# Shaping a minibinder against a Clostridium PRD domain

A tryptophan near the C terminus of the target, a PRD domain-containing protein from Clostridium, marks one end of a largely helical binding site. A 65-residue minibinder meets this site with two helices. Every complex here is a computer model, and every binding outcome is a prediction drawn from such models, with nothing measured.

Target sequence: MNLKERIKILKDANQIDNSVEVSLLNIINMFWDNFNIKLTEKNGSMLITHLAVALERIKQGKCKTGIDEDIYKEIQQNEFYGKSVNALSKIADICNIDIPYNEQTFIIMHLCTLFQNNLWESD

Starting binder: MKKKKKKKNDDKDKRKRQKRILRRWQKILESYWLEPIESLRKALPNMSDDEARIFRRFLAFTRLP

In silico complex, binder last:
């Protein structure tokens, strides 16, 4: 299975709407175009599923508890924090929404992990 | 003046610590997910047979090794 099939399954099971489906596909393209990262099931399944669920939650006006502040301070010290904030900004633009702070913290943690693993795999 | 051999050992130790941190973050991310996945699983009994069949594929592919 690939990420596009994962997104289609979520849409066909009515867990995301067409707007979120299109946004997720555009996000996959953005990682290739802006960060030279090809998202696959191996490196992106958790991120794409998290984004799908989070975007639907945000559209419903629901807010989830944010990450522990001490853990977030640890994330802010990661060498990929700035790059992850930039990627989050592009995700928000693609989705045309304001992402609540509590959702941003977990998305940034995902993105730091993605960028760090990508560096280690290109080693 | 620092020795080159000690710097190489420090870089290896730094990478090991970074990997342990990322593994802990991965567990945090997995825990953050479990509630939404369980909410999706609880929706199965209220789905049509066709929707449930499709969604069981998603659940099977969402399980982590």
């Amino acid at each position: 299975m690939n990420l596009k099939e994962r997104i289609k399954i979520l849409k066909d099971a009515n867990q995301i709407d067409n707007s979120v489906e299109v946004s997720l596909l555009n996000i996959i393209n953005m990682f290739w175009d802006n960060f030279n990262i090809k998202l696959t099931e191996k490196n992106g399944s958790m991120l794409i599923t998290h984004l799908a669920v989070a975007l639907e939650r945000i559209k419903q006006g629901k807010c989830k508890t944010g990450i522990d502040e001490d853990i977030y301070k640890e994330i802010q010290q990661n060498e990929f924090y700035g790059k992850s904030v930039n990627a989050l900004s592009k995700i928000a633009d693609i989705c045309n929404i304001d992402i609540p702070y509590n959702e941003q913290t977990f998305i940034i943690m995902h993105l730091c992990t993605l960028f760090q693993n990508n560096l280690w795999e290109s080693d | 003046m620092k020795k080159k051999k000690k710097k190489k050992n420090d870089d290896k130790d730094k990478r090991k610590r970074q990997k342990r941190i990322l593994r802990r973050w991965q567990k945090i991310l997995e825990s953050y997910w479990l509630e939404p996945i369980e909410s999706l699983r609880k929706a199965l009994p209220n789905m049509s047979d066709d929707e449930a069949r499709i969604f069981r594929r998603f659940l099977a592919f969402t399980r982590l090794p």

Mutations are always in the binder, and the residues they touch are the target's. Each variant is built on and compared with the working design, the best one so far.

## Nonpolar contacts on both helices

The binder's Trp33, in the first helix, lies against the target's Met46, Thr49 and His50. Would you estimate that W33T strengthens, weakens or preserves binding?

Strengthens, by this estimate, and the variant becomes the working design. Threonine reaches the same residues, while the binder's Leu29 picks up Phe106 and its Leu34 picks up Met46. A smaller side chain probably lets the helix settle more snugly.

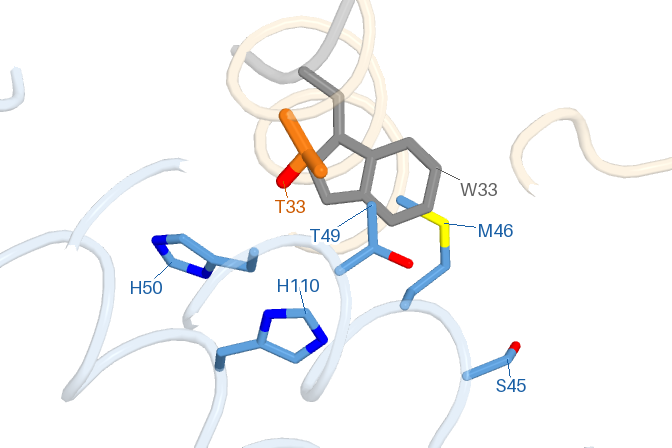
W33T beside the target's Met46, Thr49 and His50, with the old side chain gray, the new one orange and target residues blue. Dashes in these pictures mark polar contacts in a single prediction; the description keeps to bonds found in a majority of the models.

The binder's Ile21 touches Glu74, and Leu22 sits against Thr113, Gln116 and Trp120. In the second helix, Phe61 covers Met1 and Ile9, its backbone hydrogen-bonding to Arg6. With I21L, L22M and F61S, is binding stronger or weaker?

Neither; it is predicted to be about equal, and the working design stays. Leu21 and Met22 keep the old contacts, as similar nonpolar side chains might. Ser61 loses Ile9, but the binder's Ile54 gains it, perhaps in compensation.

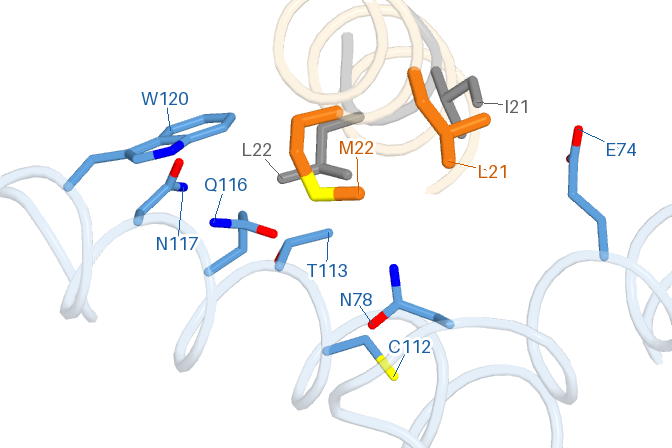
L22M and I21L near the target's Glu74, Thr113, Gln116 and Trp120.

The binder's Lys3 and Asp49 have no lasting target contact, while Phe58 rests on Ile9, Leu10, Ala13 and Gln15. Could K3E, D49G and F58L boost affinity?

Yes, they are predicted to, and all three are kept. Leu58 holds the ring's contacts, and the binder's Arg57 now reaches Ile9. A smaller nonpolar residue may suit this patch, although the other two mutations, still out of contact, could contribute indirectly.

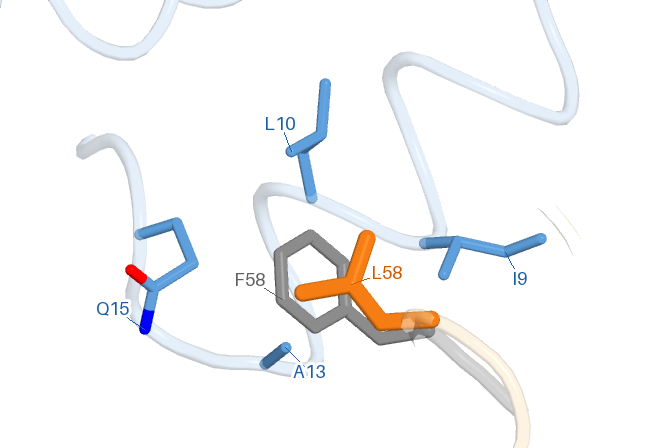
F58L against the target's Ile9, Leu10, Ala13 and Gln15.

## Along the first helix

The binder's Leu29 nestles against Phe106, Met109 and His110, Glu30 grazes Met46, and Leu40 touches Gln15. What is your estimate for L29F, E30G and L40Y?

They greatly weaken predicted binding and are dropped. Phe29 spreads onto Met46 and His50, and Tyr40 hydrogen-bonds to Gln15, but the binder's Tyr32 loses its hydrogen bonds to Arg57 and Glu103. The new ring at 29 may crowd Tyr32, and Gly30, now out of contact, may loosen the helix.

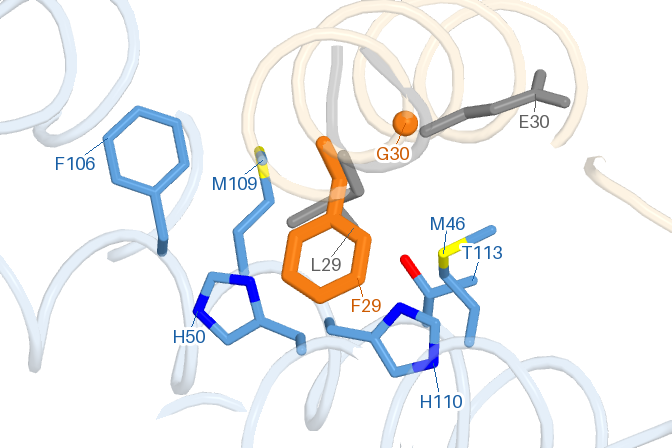
L29F and E30G near the target's Met46, His50, Phe106, Met109 and His110.

The binder's Gln26 brushes Thr113 and Asn117, and Ile28 touches Met109. Tyr32 lies against His50, Lys64 and Phe106 while hydrogen-bonding to the target's Arg57 and Glu103. Do Q26E, I28P and Y32F make binding stronger or weaker?

Much weaker in the model, so none is kept. Phe32 retains the packing but, lacking a hydroxyl, loses the hydrogen bonds. Glu26 and Pro28 make no stable contact. Both the missing hydroxyl and a proline in mid-helix are plausible causes.

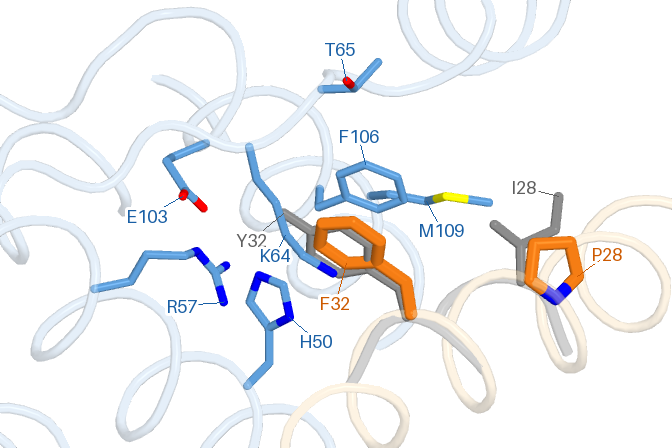
Y32F and I28P near the target's His50, Arg57, Glu103, Phe106 and Met109.

The binder's Gln18 and Lys19 both lean on Trp120, and Phe55 touches Ala13. Could Q18E, K19I and F55M raise affinity?

No, predicted binding stays about level, and the working design is unchanged. Glu18 and Ile19 still meet Trp120, suggesting that its broad ring accepts varied neighbours. Glu18 comes near the like-charged Glu79, and Met55 only skims Ala13 and Gln15, with no evident net cost.

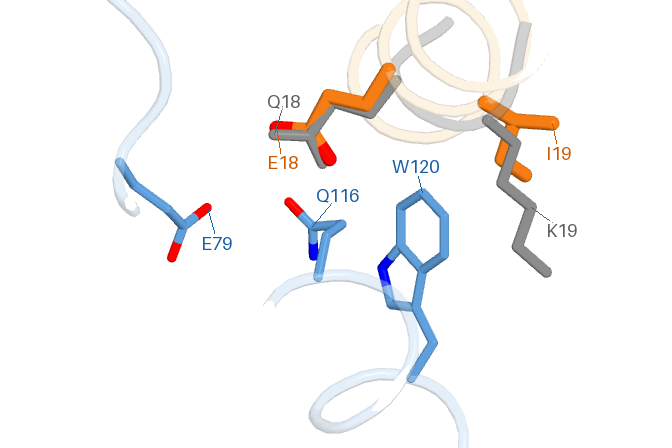
Q18E and K19I beside the target's Glu79, Gln116 and Trp120.

The binder's Trp25 hydrogen-bonds to Glu74 and lies across Ile75, Asn78, Met109 and Thr113. Leu22 sits by Trp120, and Tyr32 bonds to the target's Arg57 and Glu103. Do L22S, W25F and Y32S strengthen, weaken or preserve binding?

They weaken it severely, by this estimate, and are discarded. The model finds no reliable placement for the binder, so new contacts cannot be read. Shrinking three well-engaged side chains probably removes too much packing and hydrogen bonding at once.

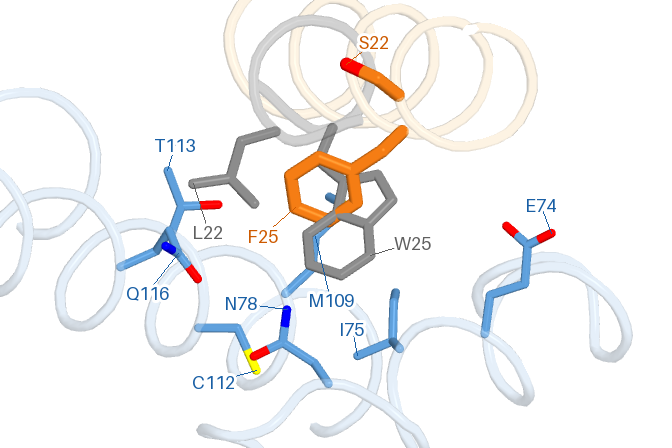
W25F and L22S with the target's Glu74, Ile75, Met109, Thr113 and Gln116.

## The target's N-terminal helix and the far side of the site

The binder's Gln26 only skims Thr113 and Asn117, Phe55 touches Ala13, and Leu58 covers Ile9, Leu10, Ala13 and Gln15. Which word fits binding with Q26E, F55T and L58V: stronger or weaker?

Stronger, as predicted, and all three enter the working design. Glu26 settles on Thr113 and hydrogen-bonds to Asn117, whose amide can donate to a carboxylate. Thr55 leaves the interface, and Val58 keeps Ile9 and Leu10. The new bond may help, though its share is unknown. Q26E made no such bond alongside I28P and Y32F, so it seems to depend on its surroundings.

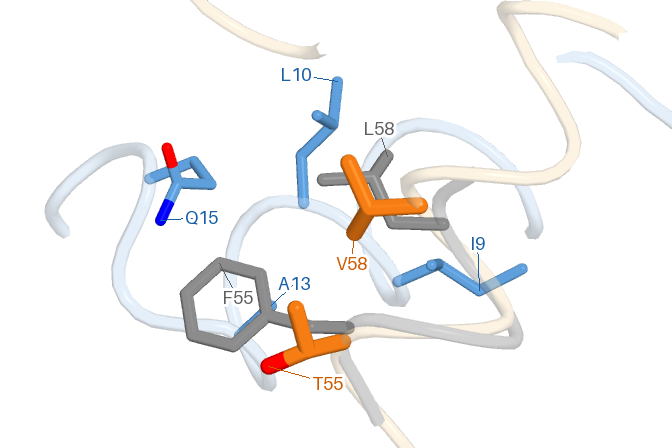
L58V and F55T near the target's Ile9, Leu10, Ala13 and Gln15.

The binder's Asp11 and Glu51 make no persistent contact, and Ile54 rests on Asp12 and Ala13. Could D11P, E51Q and I54L boost binding?

Yes, the prediction improves, and the mutations carry forward. Gln51 hydrogen-bonds to Asn14 and the backbone of Ala13, Leu54 keeps the old packing, and Pro11 stays clear of the target. Unlike a carboxylate, glutamine's amide can donate to a backbone carbonyl, which may explain part of the gain.

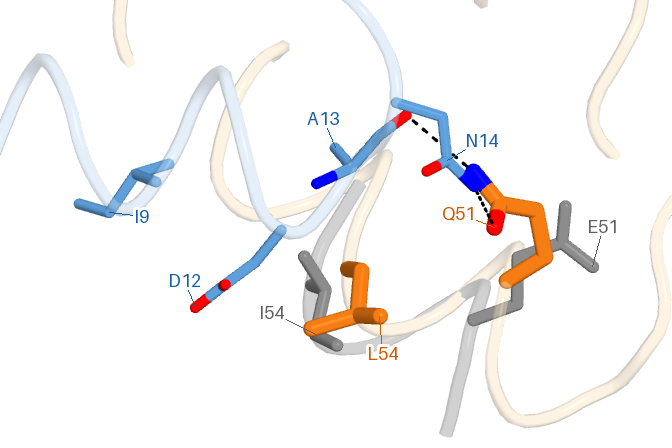
I54L and E51Q beside the target's Asp12, Ala13 and Asn14.

The binder's Trp25 donates a hydrogen bond to Glu74 and spans Ile75, Asn78, Met109 and Thr113. What would you expect W25Y alone to do?

It roughly preserves binding, by this estimate, so the working design retains tryptophan. Tyr25 keeps the hydrogen bond and all the packing except that with Asn78. An aromatic ring carrying a donor appears to be enough here.

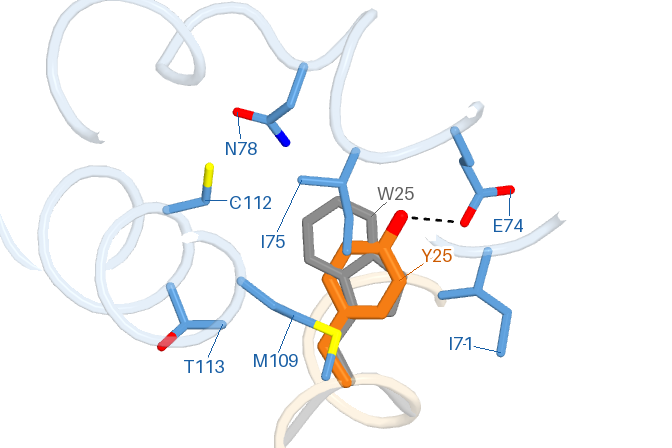
W25Y among the target's Glu74, Ile75, Asn78, Met109 and Thr113.

## The edges of the interface

The binder's Arg15 lies on Trp120 and forms a salt bridge with Asp123. Pro36 touches Val53, and Leu64, in the tail, grazes Arg6 and Met46. Is binding stronger or weaker with R15N, P36S and L64G?

Weaker in the prediction, and the variant is set aside. Asn15 loses the salt bridge and hardly reaches Trp120. Ser36 keeps Val53 and hydrogen-bonds to the target's Arg57, while Gly64 merely brushes Lys42. The new bond apparently cannot offset the losses, which include the binder's Leu29 leaving Phe106.

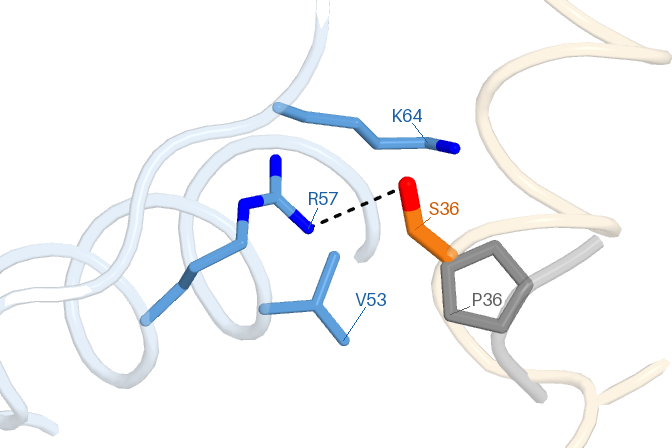
P36S near the target's Val53, Arg57 and Lys64.

The binder's Glu26 bonds to Asn117 and touches Thr113, Leu34 meets Met46, and Phe61 covers Met1, Arg6, Ile9 and Leu10. Could E26Q, L34A and F61T improve affinity?

No, predicted binding falls sharply, and they are not kept. Gln26 and Ala34 lose touch with the target, and Thr61 trades packing for hydrogen bonds to Arg6 and Ser45. Losses on both helices probably add up. Since a variant with serine at 61 held level earlier, the missing ring alone is an uncertain explanation.

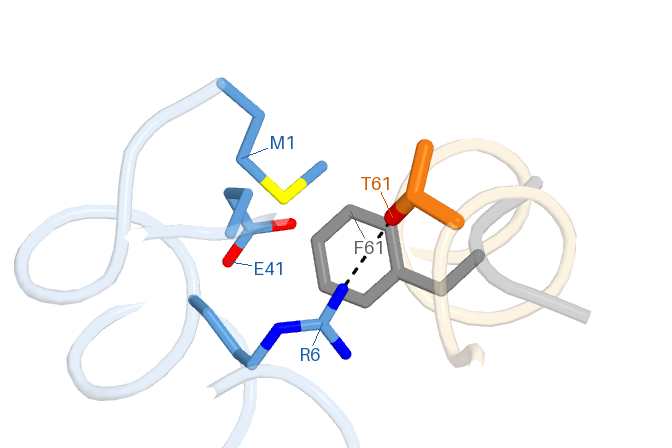
F61T near the target's Met1, Arg6 and Glu41, with the old binder laid onto the new pose.

The binder's Leu40 touches Gln15, Gln51 bonds to Ala13 and Asn14, and its Arg57 lies against Ile9. Do L40E, Q51R and R57A strengthen, weaken or preserve binding?

They weaken it greatly, by this estimate, and the working design stands. Glu40 scarcely reaches Gln15, while Arg51 and Ala57 have no lasting contact. Together they seem to loosen the hold on the target's N-terminal helix and the loop after it.

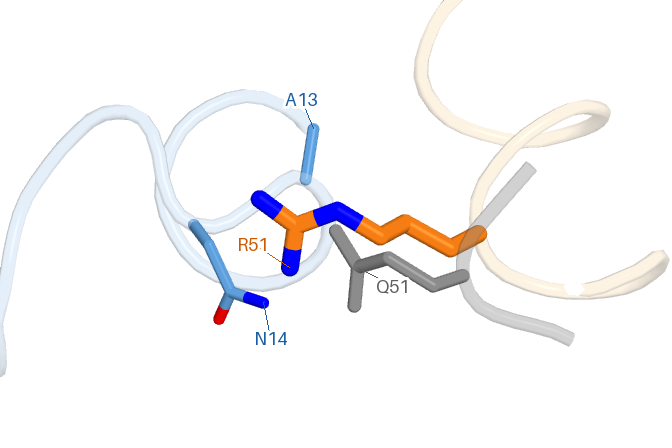
Q51R near the target's Ala13 and Asn14.

The binder's Glu26 engages Thr113 and Asn117, Leu54 rests on Asp12 and Ala13, and Phe61 spans Met1, Arg6, Ile9 and Leu10. With E26Q, L54V and F61V, is binding stronger or weaker?

Weaker, the model says, so these are dropped. Gln26 loses the Asn117 bond, Val54 keeps its partners, and Val61 packs only against Met1 and Ile9. The binder's unchanged Gln51 also loses its hydrogen bonds, suggesting that the second helix sits less well.

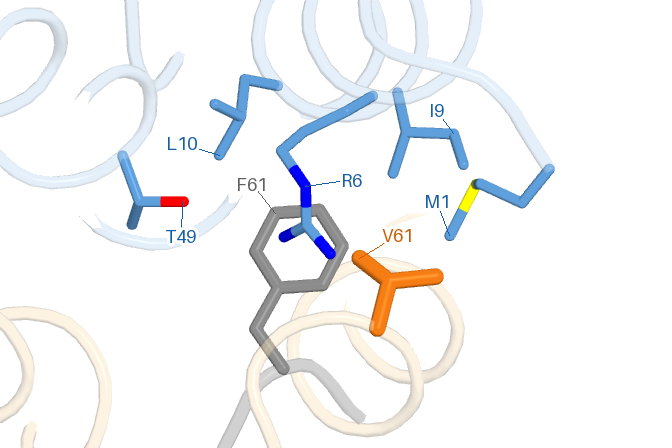
F61V near the target's Met1, Arg6, Ile9 and Leu10.

## The centre of the first helix and its neighbours

The binder's Leu22 fits against Thr113, Gln116 and Trp120, Arg24 forms a salt bridge with Glu74, and Leu64 grazes Arg6 and Met46. Could L22P, R24F and L64V boost binding?

No, predicted binding drops steeply, and the variant is discarded. Pro22 and Val64 have no stable contact, and Phe24 touches Glu74 without pairing with its charge. The binder shifts, breaking the links from its Arg15 to Asp123 and its Trp25 to Glu74. Proline may distort the helix, compounding the lost charge pair.

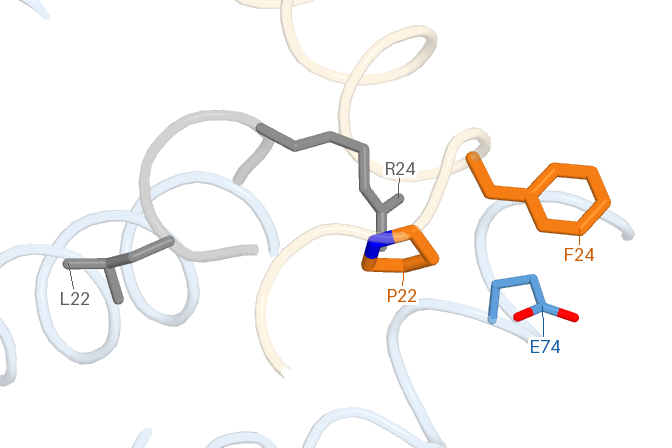
L22P and R24F with the target's Glu74, the old binder laid onto the new pose.

The binder's Thr33 tucks against Met46, Thr49 and His50. What is your estimate for T33R alone?

It weakens predicted binding greatly, so threonine stays. Arg33 touches Met46 and His110, the binder moves, and its Tyr32 loses His50 and the bonds to the target's Arg57 and Glu103. As threonine also outperforms tryptophan, this spot seems to favor a compact, uncharged side chain.

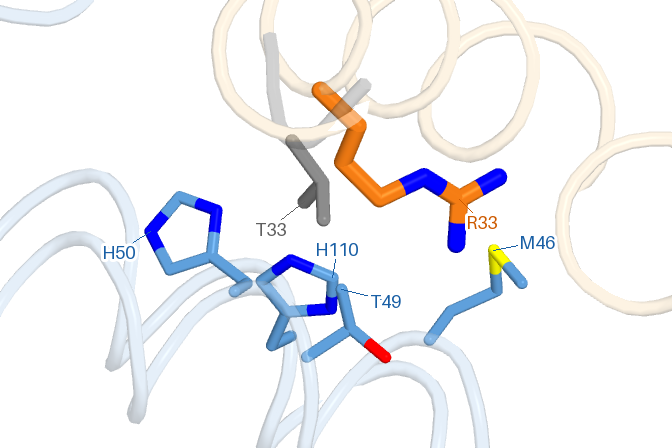
T33R among the target's Met46, Thr49, His50 and His110.

The binder's Lys19 leans on Trp120, Ile37 touches Val53, and Phe61 covers Met1, Arg6, Ile9 and Leu10. Do K19F, I37W and F61V leave binding stronger or weaker?

Far weaker, as modelled, and none is adopted. Phe19 keeps Trp120, Trp37 extends to Leu10, Gln15 and Thr49, and Val61 packs against only Met1 and Ile9. Tryptophan may be too bulky here, but the contacts do not clearly explain so large a fall.

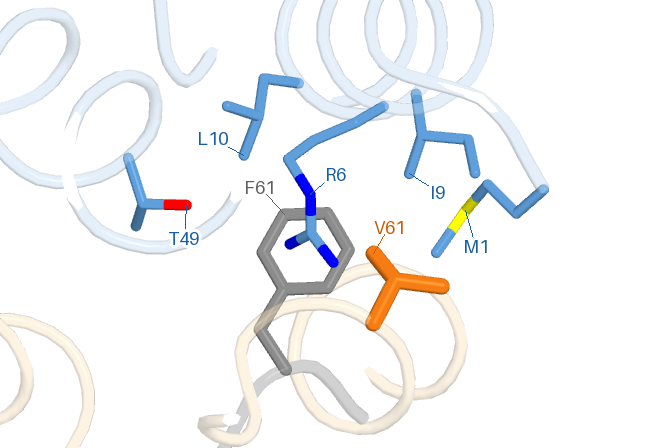
F61V beside the target's Met1, Arg6, Ile9, Leu10 and Thr49.

The binder's Trp25 bonds to Glu74 amid broad packing, Tyr32 bonds to the target's Arg57 and Glu103, and Pro36 touches Val53. Could W25V, Y32I and P36E raise affinity?

No, they are predicted to reduce it sharply and are left out. Val25 retains only Ile75 and Met109, and Ile32 only Lys64 and Phe106. Glu36 gains a hydrogen bond to His50 and a salt bridge with the target's Arg57, but the binder shifts and its Arg15 and Gln18 leave Trp120. The new polar links probably cannot replace two hydrogen-bonding aromatic residues.

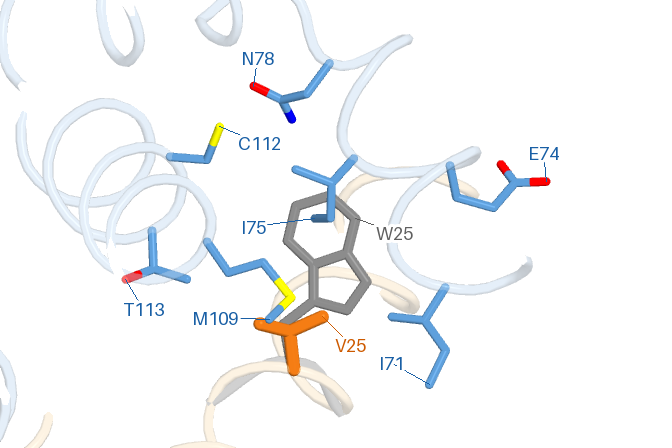
W25V among the target's Glu74, Ile75, Asn78, Met109 and Thr113.

## The whole interface

The best design carries K3E, D11P, Q26E, W33T, D49G, E51Q, I54L, F55T and F58V. Its modelled interface is confident, and it is predicted to bind far better than the starting binder.

Final binder: MKEKKKKKNDPKDKRKRQKRILRRWEKILESYTLEPIESLRKALPNMSGDQARLTRRVLAFTRLP

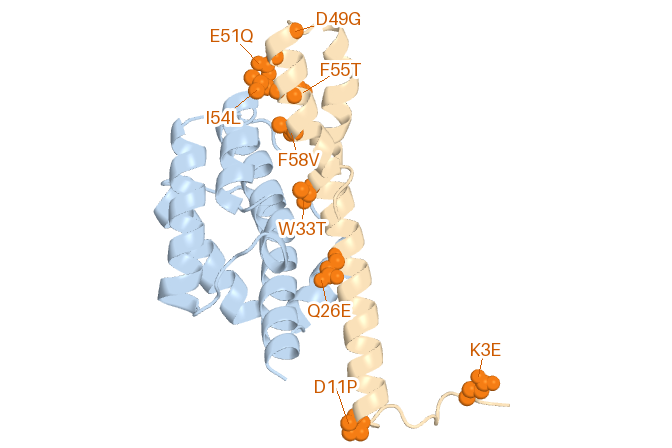
The final complex, with the target pale blue, the binder pale orange and side chains that differ from the start shown as orange spheres.

What does this target want from a binder?

The predictions favor an intact first helix with two aromatic hydrogen-bonding residues: tryptophan or tyrosine at 25 facing Glu74, and tyrosine at 32 facing the target's Arg57 and Glu103. Position 33 does best with compact threonine against Met46, Thr49 and His50. Leucine or methionine suits 22, and leucine suits 29. Around this core, the favored design pairs its Arg15 with Asp123, Arg24 with Glu74 and Glu26 with Asn117.

On the second helix, the predictions favor glutamine at 51 for Ala13 and Asn14, and modest nonpolar residues at 54 and 58 against the target's N-terminal helix. Phenylalanine is the safer choice at 61, though the evidence is mixed.

They disfavor tryptophan or arginine at 33, as well as variants that put proline at 22 or 28, add bulky rings at 29 or 37, or remove the hydrogen-bonding rings at 25 and 32. Only positions 25 and 33 are tested singly, so the other preferences are inferred from combined mutations.